# A nanobody against Immunity protein 8

The target was Immunity protein 8 from Flavobacteriaceae, possibly a single domain of the full protein.

Target sequence: MEFIIDIKLNLKFTLENGFEISETKDFGMAQFCLLKYPILDLEIWKDRFDYNAIIAYNEEKYNVIHIANFLNDKEIKYSFFDFGFETREIDAKRFLTQLDQIIRVEFDKILEFLFIISPQKQNDFDRYCEETNAKLKGW

Its site centred on a helix presenting both hydrophobic side chains (F107, L111, F115, I116) and acidic ones (D108, E112). Nearby lay Y37 on a strand, P38 and I39 in the following loop, and F13 on another helix.

The binder was a nanobody, numbered here sequentially along its chain rather than by an antibody convention.

Starting design: DVQLVESGGGLVQPGGSLRLSCAASESTFSGKTAAWYRQGPGEQRELVAVIFPSGAIHYADSVKGRFTISRDNAKNMVYLLMSNLRPEDTAVYYCNRGVLNPWGQGTQVTVSS

A model of the two together, with the target as the first chain:
Amino acid sequence: MEFIIDIKLNLKFTLENGFEISETKDFGMAQFCLLKYPILDLEIWKDRFDYNAIIAYNEEKYNVIHIANFLNDKEIKYSFFDFGFETREIDAKRFLTQLDQIIRVEFDKILEFLFIISPQKQNDFDRYCEETNAKLKGW
Amino acid sequence: DVQLVESGGGLVQPGGSLRLSCAASESTFSGKTAAWYRQGPGEQRELVAVIFPSGAIHYADSVKGRFTISRDNAKNMVYLLMSNLRPEDTAVYYCNRGVLNPWGQGTQVTVSS
Repeated sequence: MEFIIDIKLNLKFTLENGFEISETKDFGMAQFCLLKYPILDLEIWKDRFDYNAIIAYNEEKYNVIHIANFLNDKEIKYSFFDFGFETREIDAKRFLTQLDQIIRVEFDKILEFLFIISPQKQNDFDRYCEETNAKLKGW
Repeated sequence: DVQLVESGGGLVQPGGSLRLSCAASESTFSGKTAAWYRQGPGEQRELVAVIFPSGAIHYADSVKGRFTISRDNAKNMVYLLMSNLRPEDTAVYYCNRGVLNPWGQGTQVTVSS
């Protein structure tokens, strides 16, 4: 319930520009919201204090923060919200505000990547994700 | 807030052709993604064609080989040339500039004998 209210308040650009809430689920300690866009789905997950957004396109799934950073010269331009870094009090607002910014700023690049992806680009992206996750876990 | 105005729709027989136009009033298509979407009766809105700033083009499978998207940056126009029209192409057609603009009123295309 609270998470869906935060989505409506903090994904304003996204919801005003073609994404529609289609489904919400509450699994107790995890919450899920599905947004539909004409050619892809955007899955929004909250698992306690971890937050993720996933694009589902053509039976493939892509972490939105990873793809946005990958397409910006593989720099960590956008912060991750699933490793508990630096902010114990991180909340849905910071995650969703950034997600709304990613949609506003990066969506055209993301669409082009999805439509023109090749096996080589897929492998490069997967490797980038694995390396980036290893760094963030920094054990 | 950019207004996009679609035009060129109408009634056409199966096998016919139409050219849709999209004009932007206060902004440019140059350097932006441009797309055509459509929504048929009782259906969800679907992507028809998109042209990216790189010049890359993508078409929905249902229109591939029959429709052509193009852009004229000097005139700030985007076009959709529709050939060999079928009854299932009947829809309201919308142009859009990525996800930056609200949907307009669209232009009706009706393919009927």

All structures and binding outcomes here came from computational prediction, and none was measured experimentally. Each trial mutated the best design so far, the incumbent, and was compared with it.

## The CDR loops along the target helix

Trial 1 was T33N+H58A. In CDR1, T33 had hydrogen-bonded to the target's D108 and rested against it, while H58 in CDR2 lay against the target's F115. The variant was a much poorer predicted binder and could not be placed reliably on the target. Alanine lacks histidine's ring, and asparagine presents its polar groups differently from threonine, so either mutation could have been responsible.

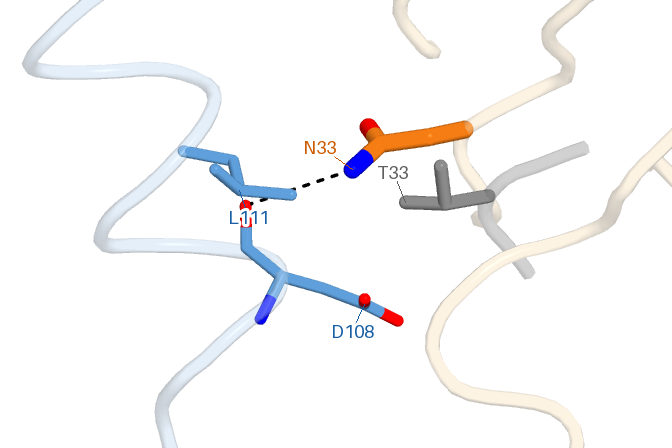
T33N near the target's D108 and L111, with the old side chain gray, the new one orange and target residues blue. Throughout, dashed lines are the polar contacts of just the one model drawn; the text follows the consensus of the predictions, so the two can differ.

Trial 2, G98L, added a side chain in CDR3 where glycine had only grazed the target's D108. This was predicted to weaken binding. The model found no trustworthy arrangement for the complex, leaving no new contacts to explain the result.

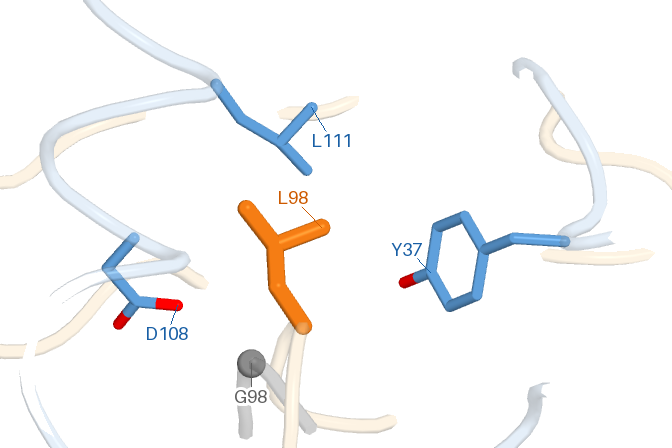
G98L with the target's Y37, D108 and L111.

Trial 3 combined T33V+S54R. The binder's T33 and S54 (CDR2) had hydrogen-bonded to the target's D108 and E112, respectively. The pair was predicted to be severely damaging, and the binding geometry became uncertain. Valine keeps threonine's shape without its hydroxyl, and arginine, although opposite in charge to E112, is far longer than serine. Both original hydrogen bonds may have been forfeited.

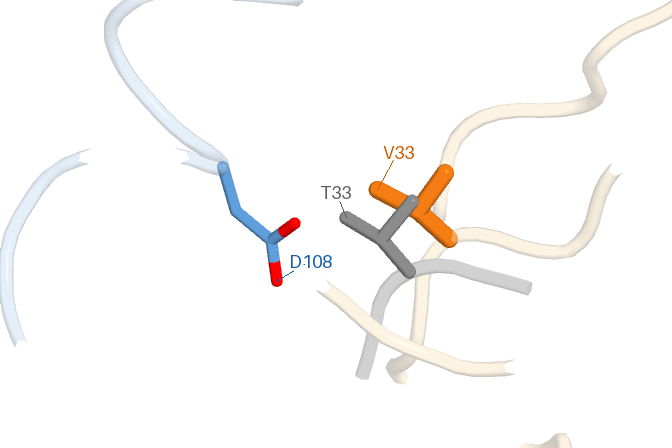
T33V beside the target's D108.

Trial 4, G98Y, placed an aromatic ring at the glycine that skimmed the target's D108. The result was a poorer predicted binder with no dependable placement. Perhaps the loop, as it stood, could not accommodate so much bulk.

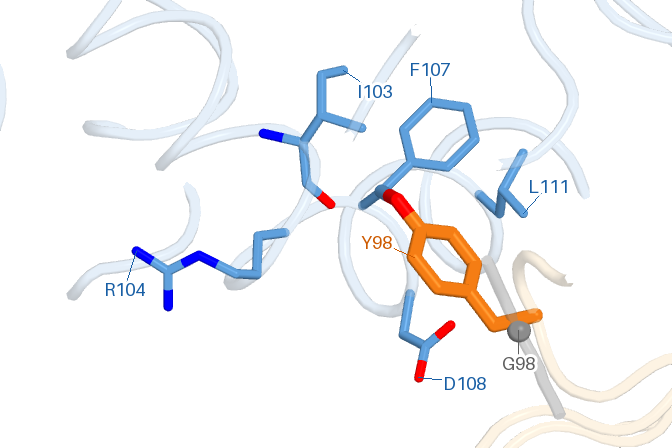
G98Y among the target's I103, R104, F107, D108 and L111.

Trial 5 made F52W+S54L in CDR2. F52 had lain across the target's L111, E112 and F115, with S54 hydrogen-bonding to E112. Predicted binding weakened, and the complex was not modelled convincingly. Tryptophan may have crowded the helix, or leucine may have deprived the glutamate of a polar partner.

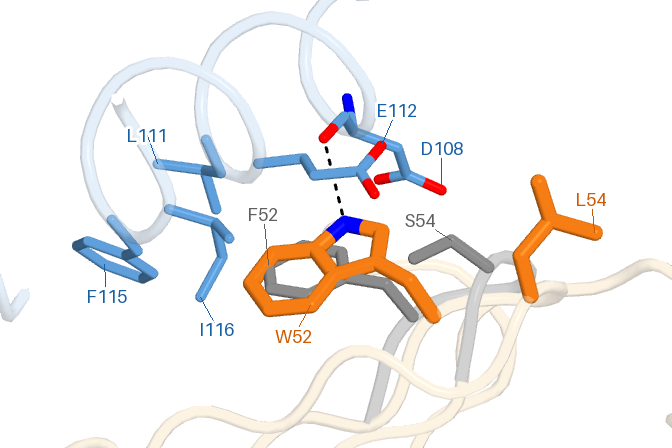
F52W+S54L facing the target's D108, L111, E112, F115 and I116.

Trial 6, F52L+S54I, made both residues aliphatic, replacing the ring over the target's L111, E112 and F115 and the hydroxyl bonded to E112. It was predicted to weaken binding greatly. No reliable geometry emerged, but hydrophobicity alone seemed insufficient on this partly charged surface.

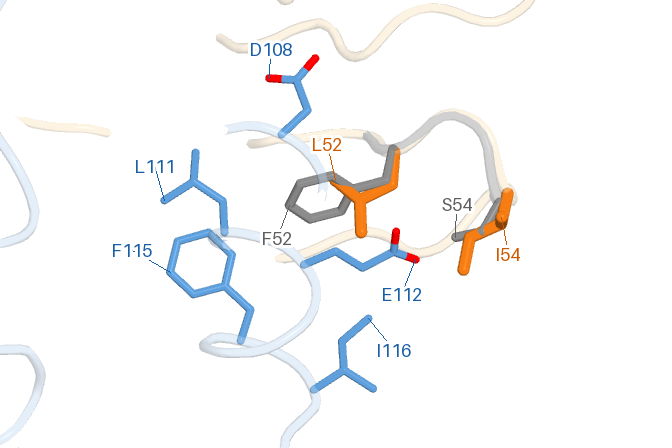
F52L+S54I laid onto the earlier design's pose, with the target's D108, L111, E112, F115 and I116.

Trial 7 was G98N, at the CDR3 glycine in marginal contact with the target's D108. It was predicted to be tolerated, without a clear gain, so the starting design remained the incumbent. Asparagine likewise only brushed D108. The binder's V99 gained a backbone hydrogen bond to the target's Y37, and its L100 reached the target's F19. Evidently glycine was not essential, and extra contacts did not guarantee a better prediction.

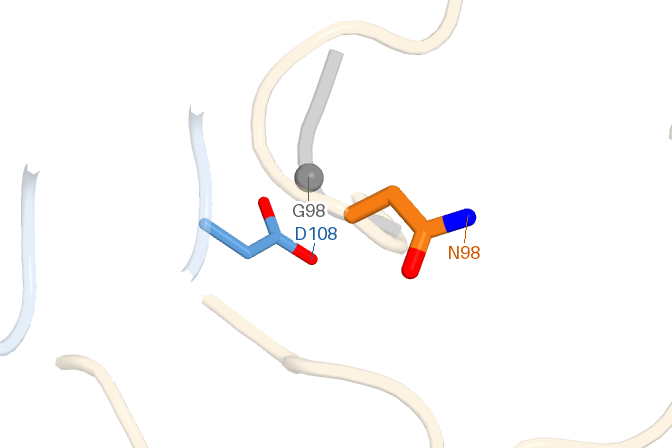
G98N next to the target's D108.

Trial 8, T33S+F52S, shrank the threonine bonded to the target's D108 and the phenylalanine covering its L111, E112 and F115. This variant was a far poorer predicted binder, with an uncertain position on the target. Serine preserved a hydroxyl at position 33, making the missing ring a tempting explanation, but threonine's methyl group might also have mattered.

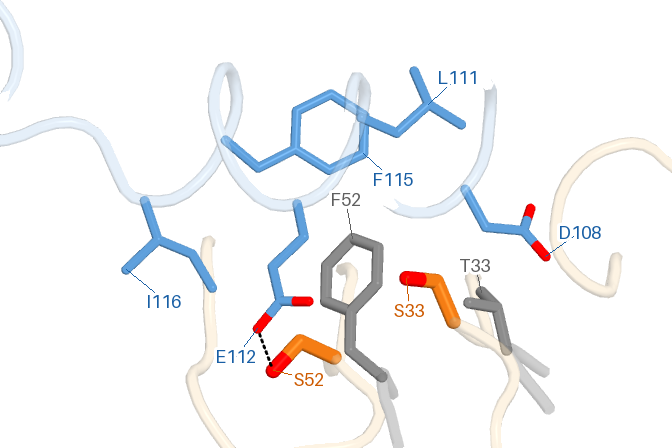
T33S+F52S with the target's D108, L111, E112, F115 and I116.

## CDR3 and the surface around the target's F13 and Y37

Trial 9 joined G98L+V99L. G98 had scarcely met the target's D108, whereas V99 sat against the target's Y37 and F107. The combination was predicted to be advantageous, and both mutations entered the new incumbent.

L98 now contacted the target's F107, D108 and L111, while L99 nestled among its F13, F19, Y37, I103 and F107. The binder's N101 gained a hydrogen bond to the backbone of the target's E16. Meanwhile, the binder's L100 left F13, and T33 lost its close packing with D108 but kept the hydrogen bond. Because G98L alone had been unfavorable, V99L made the difference in this background. Its longer side chain plausibly filled the hydrophobic patch and settled the loop so that L98 could fit. V99L was never tested alone.

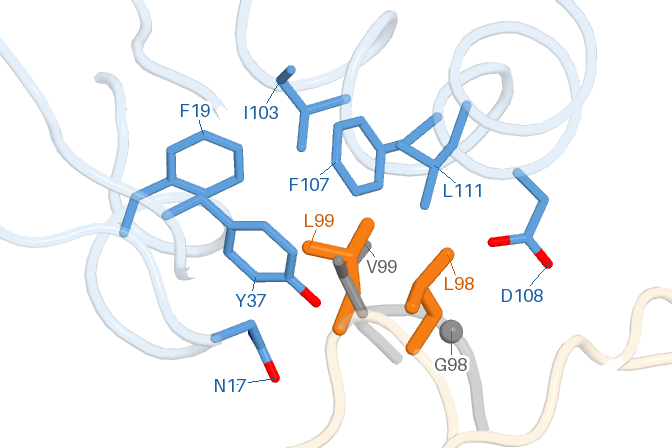
G98L+V99L with the target's N17, F19, Y37, I103, F107, D108 and L111.

Trial 10, N101G, removed the CDR3 side chain that touched the target's E16 and hydrogen-bonded to its backbone. The mutation was predicted to strengthen binding and was carried forward.

G101 made no persistent target contact, but its neighbours shifted. L98 formed a backbone hydrogen bond to the target's Y37, while L100 bonded backbone to backbone with the target's N17 and lay against G18. Contacts lapsed between the binder's L47 and the target's F115, between A56 and I116, and between L98 and F107. Glycine's flexibility probably let CDR3 adopt a shape worth more than the interactions surrendered.

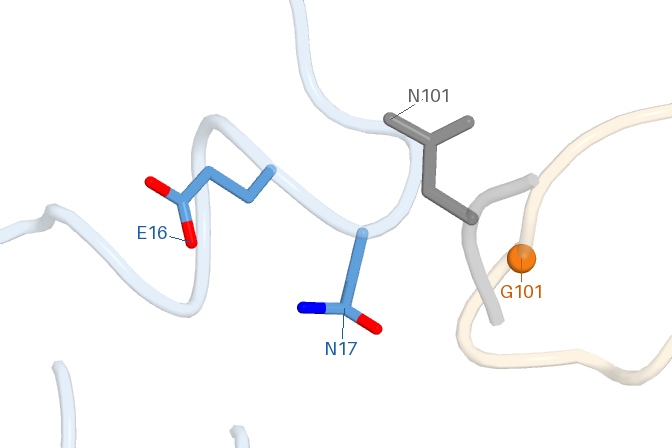
N101G near the target's E16 and N17.

## The helix face and the neighbouring target loops

Trial 11 was T33Y+F52N. In the incumbent, T33 hydrogen-bonded to the target's D108, and F52 covered its E112 and F115. The pair was predicted to be highly damaging.

Y33 leaned against D108 and E112, and the binder's Y33, N52 and H58 all hydrogen-bonded to E112, while S54 lost its bond to that residue. The binder's L47 regained contact with F115. Clustering polar groups around the glutamate apparently did not compensate for losing the D108 hydrogen bond and the ring against F115, although the two mutations' effects could not be separated.

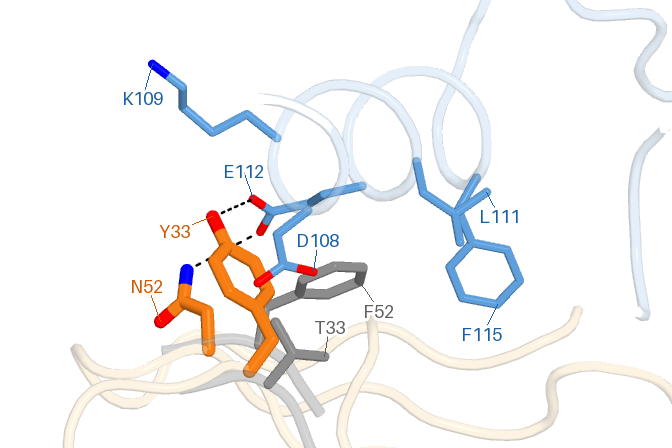
T33Y+F52N with the target's D108, K109, L111, E112 and F115.

Trial 12 paired F52I+L100H. F52 had rested on the target's E112 and F115, while L100 touched its G18 and shared a backbone hydrogen bond with N17. Predicted binding fell sharply, and the model could not settle on a credible complex. Losing the flat ring at position 52 was a possible cause, but histidine's contribution remained unknown.

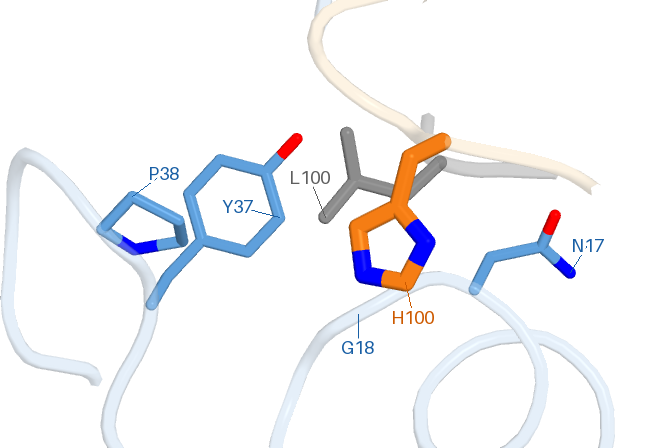
L100H beside the target's N17, G18, Y37 and P38.

Trial 13, L98Y+L100P, altered two CDR3 leucines. L98 had contacted the target's D108 and L111 and bonded through its backbone to the target's Y37, while L100 engaged N17 and G18. The variant was a much poorer predicted binder.

Y98 had no lasting target contact. P100 moved against the target's N17, F19, Y37, I103 and F107, with a backbone hydrogen bond to that Y37, and the binder's L99 lost F13. Framework contacts returned between the binder's own Y37 and the target's P38, and between L47 and F115. The loop appeared to have rearranged, perhaps because proline restricts the backbone and cannot donate a hydrogen bond, or because tyrosine fitted poorly.

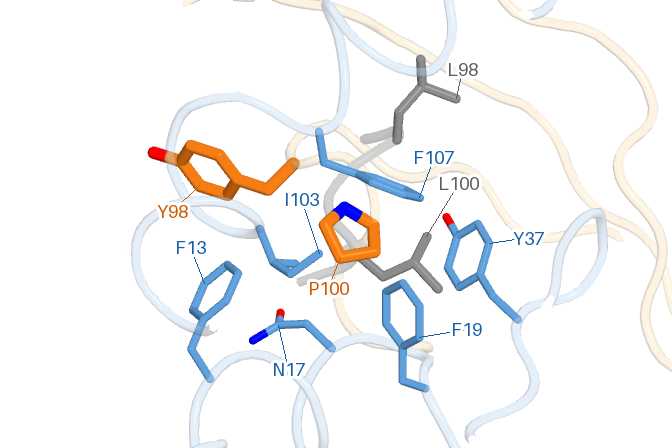
L98Y+L100P, with the old binder laid onto the new pose and the target's F13, N17, F19, Y37, I103 and F107 drawn.

Trial 14 introduced A56T+L100Y. A56 in CDR2 had made only glancing contact with the target's E112, and L100 lay on its G18 while bonding to the N17 backbone. This better predicted binder became the incumbent, carrying both mutations.

T56 sat against E112 and hydrogen-bonded to it. Y100 kept the backbone bond to N17, added a hydrogen bond to the G18 backbone, and spread over the target's G18, Y37 and P38. The binder's L99 exchanged contact with N17 for contact with I103. A hydroxyl suits a carboxylate and a broad ring suits a proline and tyrosine surface, so either mutation or both could have helped.

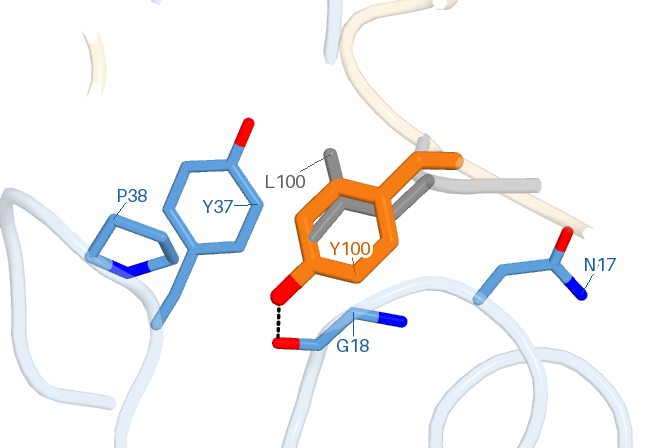
L100Y with the target's N17, G18, Y37 and P38.

Trial 15, P53S, changed a CDR2 proline that had no stable contact with the target. Predicted binding was essentially unchanged, and the incumbent was kept. Serine also stayed clear of the target, while the binder's F52 gained contact with the target's L111 and V50 lost contact with F115. Proline's rigidity seemed dispensable here.

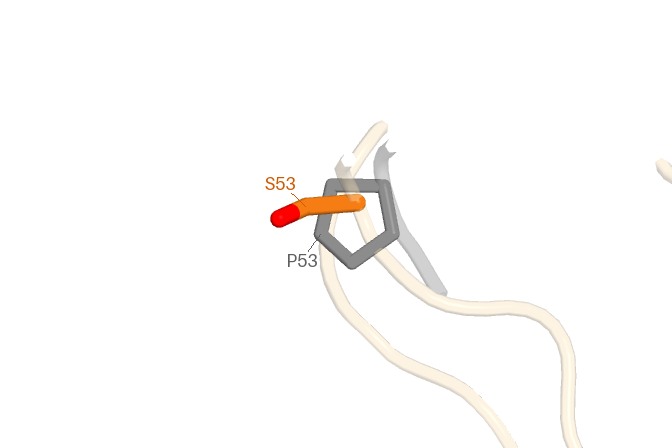
P53S, with no target residue close enough to be drawn.

## The interface as a whole

The best design came from trial 14 and carried A56T+G98L+V99L+L100Y+N101G. It was a far better predicted binder than the start, with a confidently modelled interface.

Final design: DVQLVESGGGLVQPGGSLRLSCAASESTFSGKTAAWYRQGPGEQRELVAVIFPSGTIHYADSVKGRFTISRDNAKNMVYLLMSNLRPEDTAVYYCNRLLYGPWGQGTQVTVSS

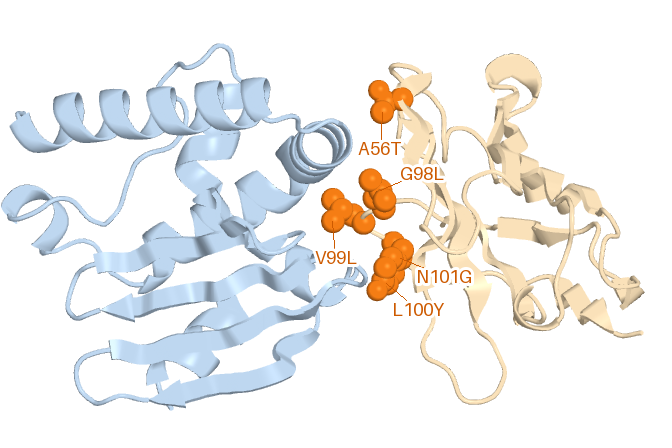
The whole final complex, with the target pale blue, the binder pale orange and side chains that differ from the start shown as orange spheres.

Along the target helix, the predictions favored small hydroxyl side chains for the acids: the binder's T33 for D108, and S54 and T56 for E112. They also favored phenylalanine at binder position 52, which joined V50 and H58 against the target's F115, while the framework's L47 covered the target's I39. Every variant replacing T33, F52 or S54 fared worse, though each carried two mutations, so the individual requirements remained inferences.

In CDR3, the predictions favored leucine at 99 against the target's F13, I103 and F107, and leucine at 98 against D108 and L111, provided L99 accompanied it. Tyrosine at 100 suited the target's G18, Y37 and P38, and glycine at 101 appeared to permit backbone hydrogen bonds to the target's N17 and Y37. The predictions argued against tyrosine at 98 and, less directly, against proline or histidine at 100, removing the ring at 52, or giving up the hydroxyls that met the target's acidic residues.